The target is a YolD-like protein from Brevibacillus.

Target sequence (residues cited without a prefix): MAKKIDDLFGSMRMILPEYKAEIQRMSADRDLEPRPNVDEADFDEACFRIYDSTQYDYAITVKWFREMRRGLGVFETDWGVVKEIDAVRKRFKLVSDWDAKWIRIEDVVSVTK

Starting antibody Fv (heavy chain H:, light chain L:, each numbered sequentially): VH: QVQLVQSGAEVKKPGSSVKVSCKASGGTINDHRVSWVRQAPGQGLEWMGWIFAIIDIANYAQKFQGRVIITADESSNTAYMELNSLKSEDTAVYYCAKAEYEAVLVNGKLVYLTLAIWGQGTMVTVSS VL: DIVLTQTPLSLPVSLGDQASISCRSSQSFVDSYGNYRFHWYLQKPGQSPKLLIYKASNRASGVPDRFSGSGSGTDFTLKISRVEAEDLGVYFCSQTNESYQYTFGAGTKLELK

Modelled complex:
């Protein structure tokens, strides 16, 4: 289970908006995890892979921590090509055919191809 | 062998700014984050911030947020630290430092050594 | 907000003595590999700091085996089994937080009686 979460989404699900809000409320109170202390070498490596994606337009899988309360949050995983690095806001834009999102560099846990 | 060579000593007046350089040789400035650490005379070490040159992102200690600007120029293989609105308590030796992988394998792996390579230090004196 | 408290601040010794330096952190940081993000540096007179011990207990290359690091949680110790003249200087503990920021202790000056 945890290994699959690192590399790919689970099953895709269609969630009605009213159910999404209820699920988020329940999950936010029970499933929060502490912010991980990612090893410095792994952080430097992840930043290199994010940079390389901008240069060579290859897709990467990014796992990151989404903070929801102070020091507590959930892990997210997504796939895409890094299209932009915003040095001022310390974030990068991960883009796929169906999604585009900004992820903070300091929230990155791992980057894999 | 990577070396970090810093610019020379400076004497500054209160309210002015200083910009210290840190040039890498025998390696590159952008392979790891470059930190700036200062040491007031007879005092301990104080981390100021880092730059990761390859992605051009800096991180600052809260104490220096708004007064320090850390940058890098990959073409000259040099990192810079600029400290503004200088006060007498900013009198210190300013070091740049970066991580380095161990030259030899330990159990078949390269070992990441945090803040292992240090520049020689730059004395900045702030006096009237 | 990390505070590293070193004791003692001054440690007078004779050559050949055993020396012990303590460092207490206000917070513990353990990475995903189970390693403490805690390190020891030596600054000899007139020199830049030098890494001695990384991840609490590992000697950097070229560091003599008379140096040993130990500890867990928030309490860490550096020991020198037999002090030599080249060991004199100021010892700093250091810790890296979850945002890859560094904190140093105030230092312990190892000096001759």
């Amino acid at each position: 289970m945890a290994k699959k979460i690192d590399d790919l989404f689970g099953s895709m699900r269609m969630i009605l908006p009213e159910y999404k809000a209820e699920i988020q409320r329940m999950s936010a109170d029970r499933d929060l995890e502490p912010r991980p202390n990612v090893d410095e070498a792994d952080f430097d490596e992840a930043c290199f892979r994010i940079y390389d994606s901008t240069q060579y337009d290859y897709a990467i899988t990014v796992k990151w921590f989404r903070e929801m309360r102070r020091g507590l949050g959930v892990f997210e995983t997504d796939w895409g090509v890094v299209k932009e690095i915003d040095a001022v806001r310390k974030r990068f834009k991960l883009v796929s055919d169906w999604d585009a999102k900004w992820i903070r560099i300091e929230d990155v846990v791992s980057v894999t191809k | 062998q990577v070396q970090l060579v810093q610019s020379g000593a400076e004497v500054k007046k209160p309210g002015s700014s200083v910009k210290v350089s840190c040039k890498a040789s025998g390696g590159t400035i952008n392979d790891h984050r470059v930190s700036w650490v200062r040491q007031a005379p007879g005092q301990g070490l104080e981390w100021m911030g880092w730059i990761f040159a390859i992605i051009d992102i800096a991180n600052y200690a809260q104490k220096f947020q708004g007064r320090v600007i850390i940058t890098a120029d990959e073409s000259s293989n040099t990192a810079y630290m600029e400290l503004n609105s200088l006060k007498s308590e900013d009198t210190a030796v300013y070091y740049c430092a970066k991580a380095e992988y161990e030259a030899v394998l330990v159990n078949g792996k390269l070992v990441y050594l945090t803040l292992a390579i240090w520049g020689q230090g730059t004395m900045v004196t702030v006096s009237s | 907000d990390i505070v590293l408290t070193q004791t003692p601040l001054s440690l007078p010794v004779s050559l050949g003595d055993q020396a012990s330096i303590s460092c207490r952190s206000s917070q513990s940081f353990v990475d995903s590999y189970g390693n403490y993000r805690f390190h020891w540096y030596l600054q000899k007179p007139g020199q830049s700091p030098k890494l001695l011990i990384y991840k609490a207990s590992n000697r950097a290359s070229g560091v003599p085996d008379r140096f040993s690091g130990s500890g867990s949680g928030t309490d860490f110790t550096l020991k020198i089994s037999r002090v030599e003249a080249e060991d004199l200087g100021v010892y700093f503990c250091s810790q890296t937080n979850e945002s890859y920021q560094y904190t140093f202790g105030a230092g312990t000056k190892l000096e001759l009686k």

All structures and outcomes here are computed, so "better" and "worse" reflect predictions, not measured affinities.

What does H:Ile57His + L:Tyr102Phe do?

Prediction: The mutant is predicted to bind far worse than the start. Originally, H:Ile57 rests against target Ala87, Lys90 and Ile105, and L:Tyr102 hydrogen-bonds to Glu40. The mutant cannot be placed reliably, but a more polar H:57 or the missing tyrosine hydroxyl could be responsible.

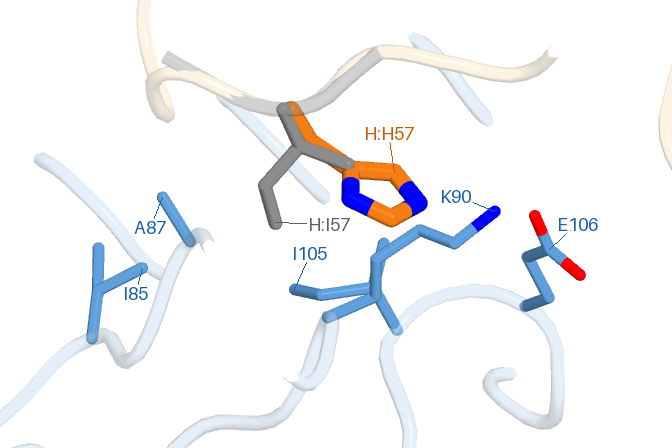
H:Ile57His is overlaid on the earlier pose, with the old side chain gray, the new one orange, and target residues including Ala87, Lys90 and Ile105 blue. Only one of the repeated predictions is pictured each time, with dashes for its possible hydrogen bonds; only those that persist from model to model count as bonds in the text.

How does L:Phe29His + L:Thr96Ile fare?

Prediction: This pair is predicted to diminish binding sharply. In the starting design, L:Phe29 lies against target Asn37 and L:Thr96 against Glu40. With no dependable structure for the mutant, contacts cannot explain the loss.

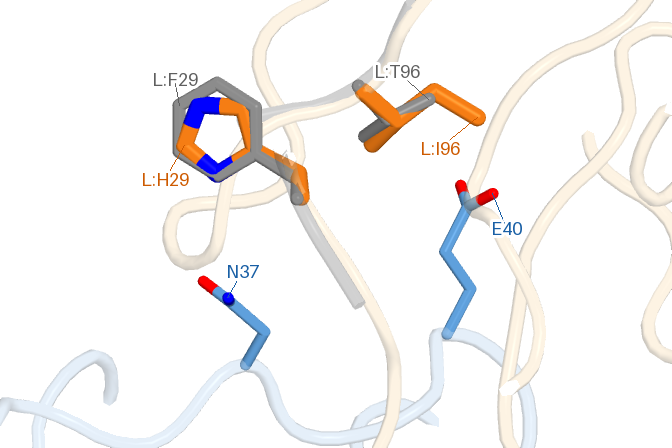
L:Phe29His + L:Thr96Ile is overlaid on the earlier pose beside target Asn37 and Glu40.

What follows from H:Arg33Leu + H:Ile55Arg?

Prediction: The Fv is predicted to bind much worse, and its placement is uncertain. Leucine cannot keep the salt bridges from H:Arg33 to target Glu40 and Asp44. Arginine at H:55 brings a charge to where isoleucine met nonpolar Cys47, Ile85 and Ile105. Either change could be costly.

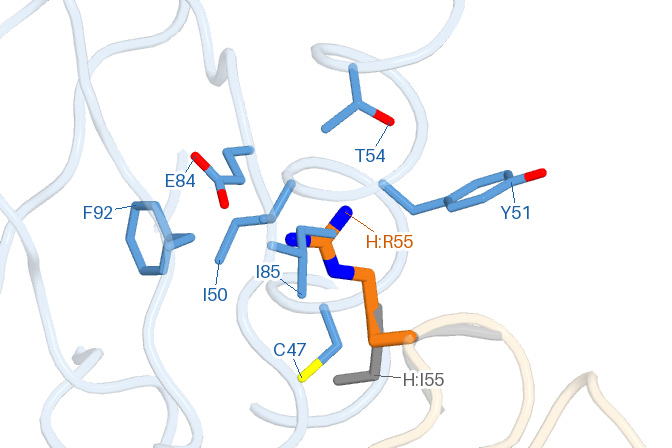
H:Ile55Arg is overlaid on the earlier pose near target Cys47, Tyr51 and Ile85.

What happens with H:Ala99Arg + L:Thr96Ile?

Prediction: The mutant is predicted to bind better and becomes the running best. H:Ala99 had no consistent contact, whereas arginine reaches target Glu40 and Asp44 and forms salt bridges with both. L:96 touches Glu40 before and after. The added charge pairing plausibly outweighs losses that include the H:His32 hydrogen bond to Asp44, although this comparison does not separate the two mutations.

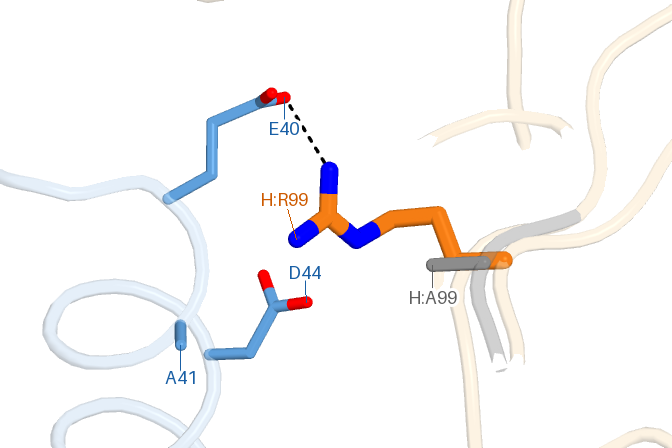
H:Ala99Arg is shown with target Glu40, Ala41 and Asp44.

How does L:Tyr100Glu compare with the running best?

Prediction: It is predicted to bind far worse. The tyrosine lay against target Phe43, and no reliable pose emerges for its replacement. Glutamate probably suffers both from lacking the ring and from carrying negative charge toward Glu40 and Glu106.

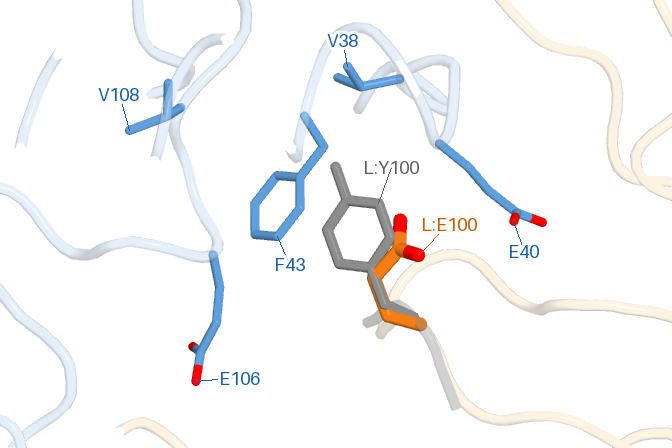
L:Tyr100Glu appears with target Glu40, Phe43 and Glu106.

What is the effect of H:Arg99His + H:Tyr112Trp?

Prediction: Together they are predicted to diminish binding greatly. Histidine, shorter and mostly neutral, loses the salt bridges to target Glu40 and Asp44. Tryptophan still touches Ala41 but gives up the tyrosine's packing and hydrogen bond with Asp44. Taking two partners from Asp44 may account for much of the drop.

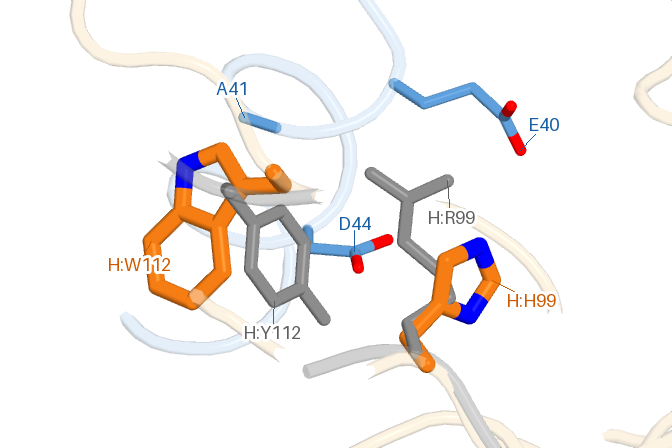
H:Arg99His + H:Tyr112Trp is shown with target Glu40, Ala41 and Asp44.

What about H:Arg99Lys + L:Tyr100Pro?

Prediction: This mutant is predicted to bind far worse, with no trustworthy pose. Lysine keeps the charge but may not span target Glu40 and Asp44 as arginine does. Proline removes the aromatic contact with Phe43 and could distort its loop.

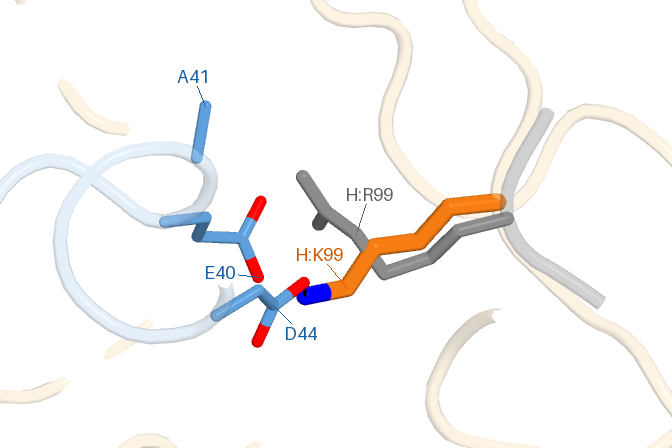
H:Arg99Lys appears beside target Glu40, Ala41 and Asp44.

What does L:Val30Ile do?

Prediction: The mutant is predicted to bind about as well, and the running best keeps valine. Both residues hydrogen-bond to target Asn37 through the backbone, which probably makes the extra carbon unimportant.

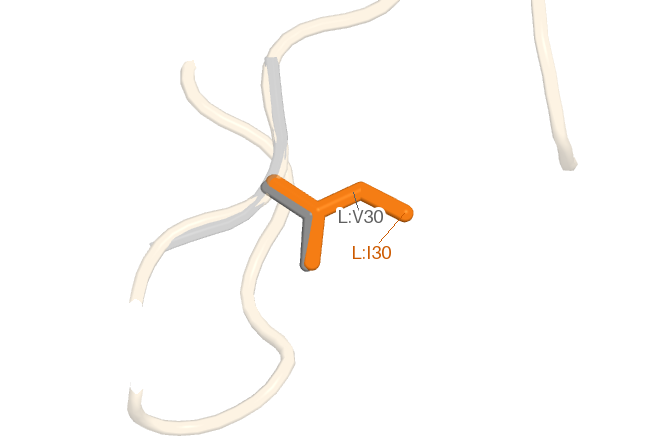
L:Val30Ile is shown with no target residue close enough to draw.

How does L:Phe29His fare on the running best?

Prediction: It is predicted to boost binding and is carried forward. Histidine keeps a ring against target Asn37 and adds a hydrogen bond that phenylalanine's side chain cannot make. L:Arg37 and the L:Glu98 backbone also gain hydrogen bonds to Asn37, while those from L:Val30 to Asn37 and from L:Arg37 to Val38 disappear.

This design differs from the earlier L:Phe29His + L:Thr96Ile mutant only by H:Arg99, so that arginine makes a large predicted difference in this setting.

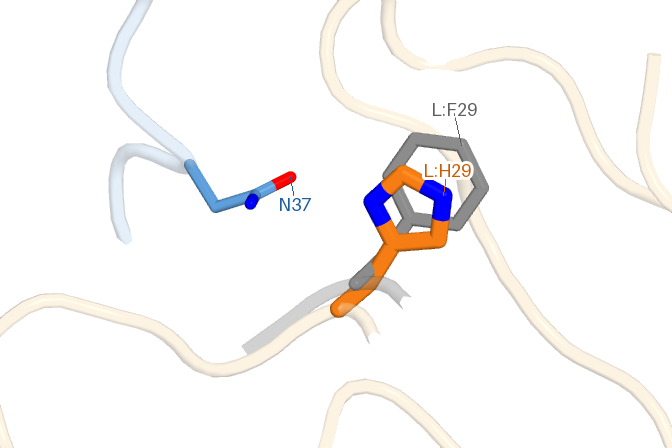
L:Phe29His is shown beside target Asn37.

What follows from H:Asn59Arg?

Prediction: The Fv is predicted to bind worse. Asparagine only grazed target Lys90 and Glu106. Arginine forms a salt bridge with Glu106 but also approaches the positive Lys90, and H:Arg99 loses its bridge to Glu40. These costs seem to exceed the gain.

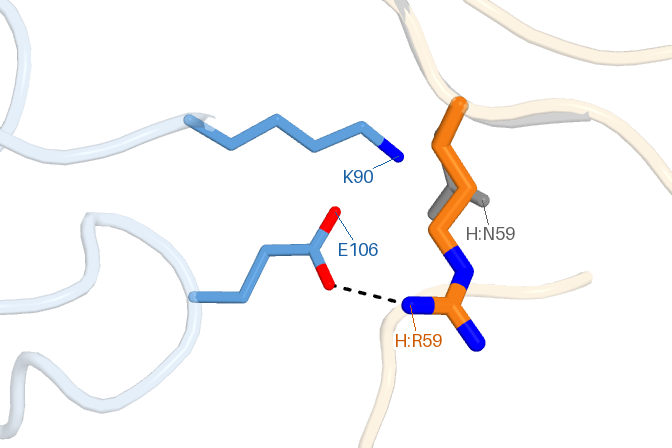
H:Asn59Arg appears with target Lys90 and Glu106.

What happens with L:Tyr100Lys?

Prediction: Lysine is predicted to diminish binding severely. Tyrosine touched target Glu40 and Phe43, and lysine retains only Phe43. Glu40 gains a salt bridge with L:Arg37 but loses its bridge with H:Arg99 and its hydrogen bond with L:Tyr102. Since both charges fare poorly at L:100, the ring is probably what matters.

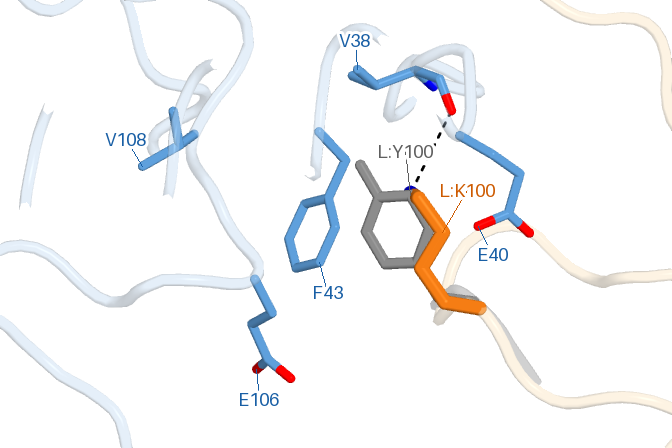
L:Tyr100Lys is shown with target Val38, Glu40 and Phe43.

What is the effect of L:His29Val?

Prediction: The mutant is predicted to bind worse. Valine has no lasting contact with target Asn37, where histidine both packed and hydrogen-bonded. The backbone bonds from L:Glu98 to Asn37 and from H:Ala58 to Lys90 also go. Renewed packing on Phe43 and a restored L:Val30 bond apparently do not compensate.

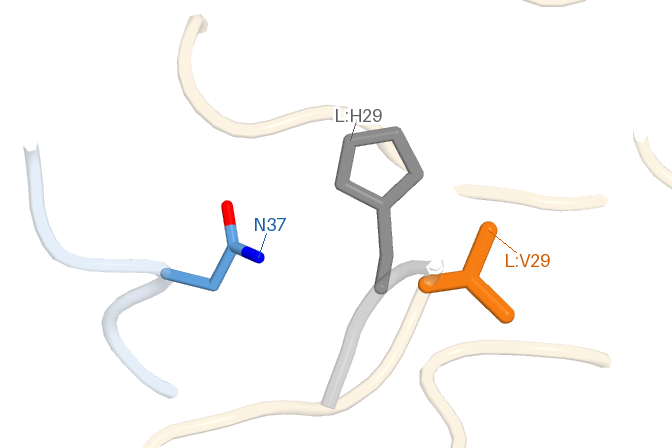
L:His29Val appears beside target Asn37.

How does H:Asp31Arg + H:Ile54Val fare?

Prediction: The pair is predicted to boost binding, and both mutations join the running best. H:Asp31 hardly reached target Phe48, whereas arginine lies against that ring and forms a salt bridge with Glu45. The smaller H:Val54 keeps Tyr51 but releases Phe48. Elsewhere, H:Arg33 and H:Trp50 gain contact with Phe43, while H:Arg99 loses its bridge to Glu40. Reversing a charge beside an acidic helix is a plausible cause, but neither mutation is tested alone.

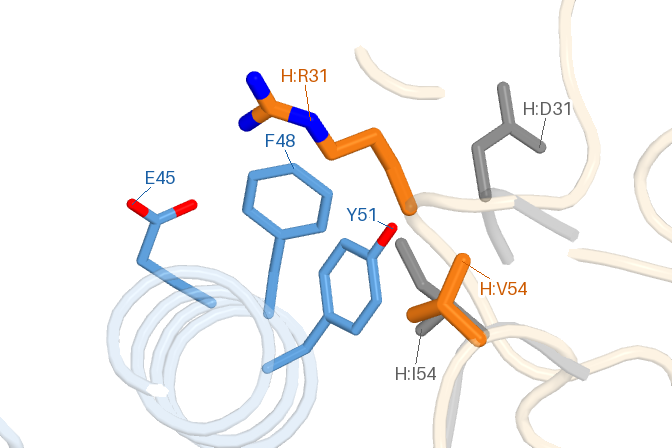
H:Asp31Arg + H:Ile54Val is shown with target Glu45, Phe48 and Tyr51.

What about H:Val54Phe + L:Lys55Tyr?

Prediction: This mutant is predicted to bind much worse. Phenylalanine touches target Cys47 and Phe48 as well as Tyr51, but neighbouring H:Ile55 loses Cys47 and Ile105, which suggests crowding. Tyrosine replaces the L:Lys55 salt bridge to Asp39 with a hydrogen bond. Either could outweigh a new bridge from H:Lys109 to Asp42.

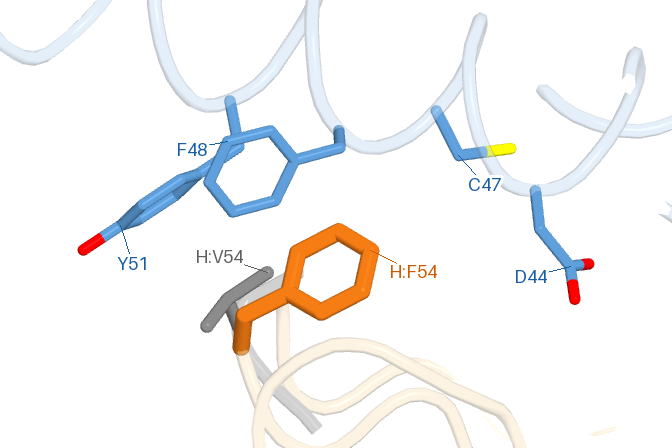
H:Val54Phe appears with target Cys47, Phe48 and Tyr51.

What does L:Tyr100Val do?

Prediction: It is predicted to diminish binding. Tyrosine spans target Val38 and Phe43 in the running best, while valine meets only Phe43. Being nonpolar seems insufficient without the ring's reach.

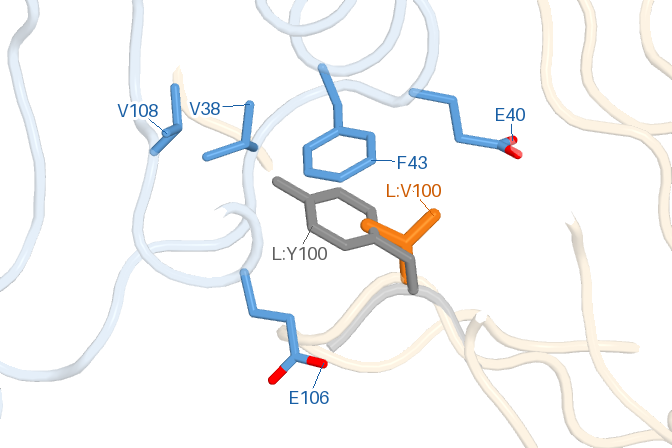
L:Tyr100Val is shown with target Val38, Glu40 and Phe43.

How does L:His29Val fare with H:Arg31 and H:Val54 in place?

Prediction: Again the mutant is predicted to bind worse. Valine merely brushes target Asn37, and the hydrogen bonds from histidine and the L:Glu98 backbone are lost. The repeat supports a preference for a polar ring here.

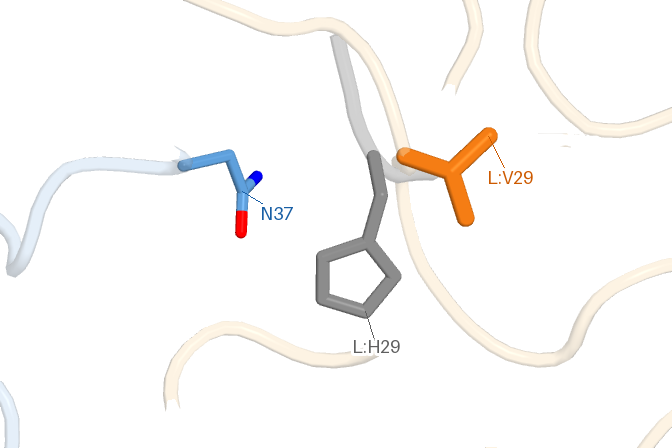
L:His29Val is drawn next to target Asn37.

What happens with L:Tyr102Val?

Prediction: The change is predicted to diminish binding. Tyrosine touched target Glu40 and hydrogen-bonded to it, while valine makes no stable contact. H:Thr114 also loses its bond to Glu40. Those two hydroxyl bonds appear to be worth more than the regained links from H:Arg99 to Glu40 and from H:Tyr112 to Asp44.

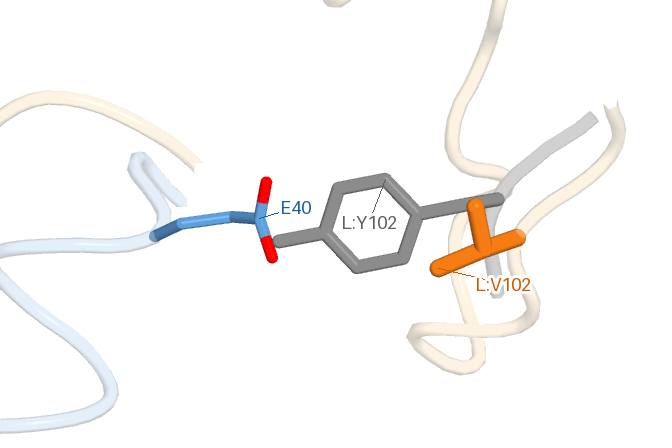
L:Tyr102Val is shown beside target Glu40.

The overall best carries H:Asp31Arg + H:Ile54Val + H:Ala99Arg + L:Phe29His + L:Thr96Ile. Its interface is modelled with confidence, and it is predicted to bind far better than the start.

Final sequence: VH: QVQLVQSGAEVKKPGSSVKVSCKASGGTINRHRVSWVRQAPGQGLEWMGWIFAVIDIANYAQKFQGRVIITADESSNTAYMELNSLKSEDTAVYYCAKREYEAVLVNGKLVYLTLAIWGQGTMVTVSS VL: DIVLTQTPLSLPVSLGDQASISCRSSQSHVDSYGNYRFHWYLQKPGQSPKLLIYKASNRASGVPDRFSGSGSGTDFTLKISRVEAEDLGVYFCSQINESYQYTFGAGTKLELK

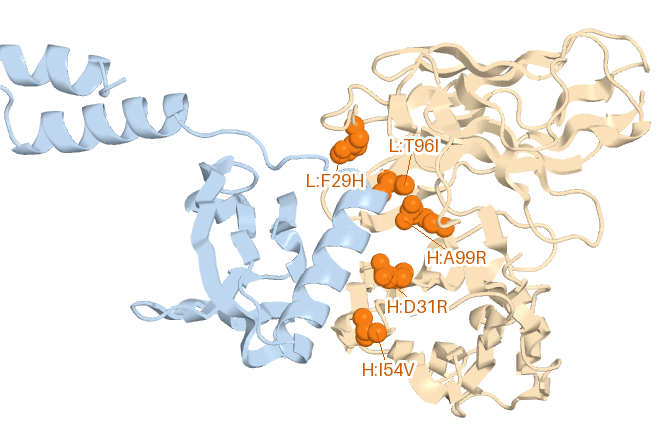
The whole final complex shows the target in pale blue, the binder in pale orange, and side chains that differ from the start as orange spheres.

Against this target, the predictions favor long, positive side chains facing the acidic helix and the loop before it: H:Arg31 at Glu45, H:Arg33 at Glu40 and Asp44, H:Arg99 at Asp44, and L:Lys55 at Asp39. They also favor hydrogen-bonding rings, with L:His29 at Asn37 and L:Tyr102 at Glu40. The nonpolar surface is covered by aromatic L:Tyr100 and H:Trp50 on Phe43, H:Phe52 on Cys47 and Phe48, and aliphatic H:Val54, H:Ile55 and H:Ile57 around Tyr51, Ile85 and Ile105.

The predictions disfavor charged or small residues at L:100, valine at L:29 or L:102, and arginine at H:59 beside target Lys90. On the less certain evidence of paired mutations, they also argue against giving up the salt bridges at H:33, H:99 and L:55, adding bulk at H:54, or making H:55 or H:57 polar.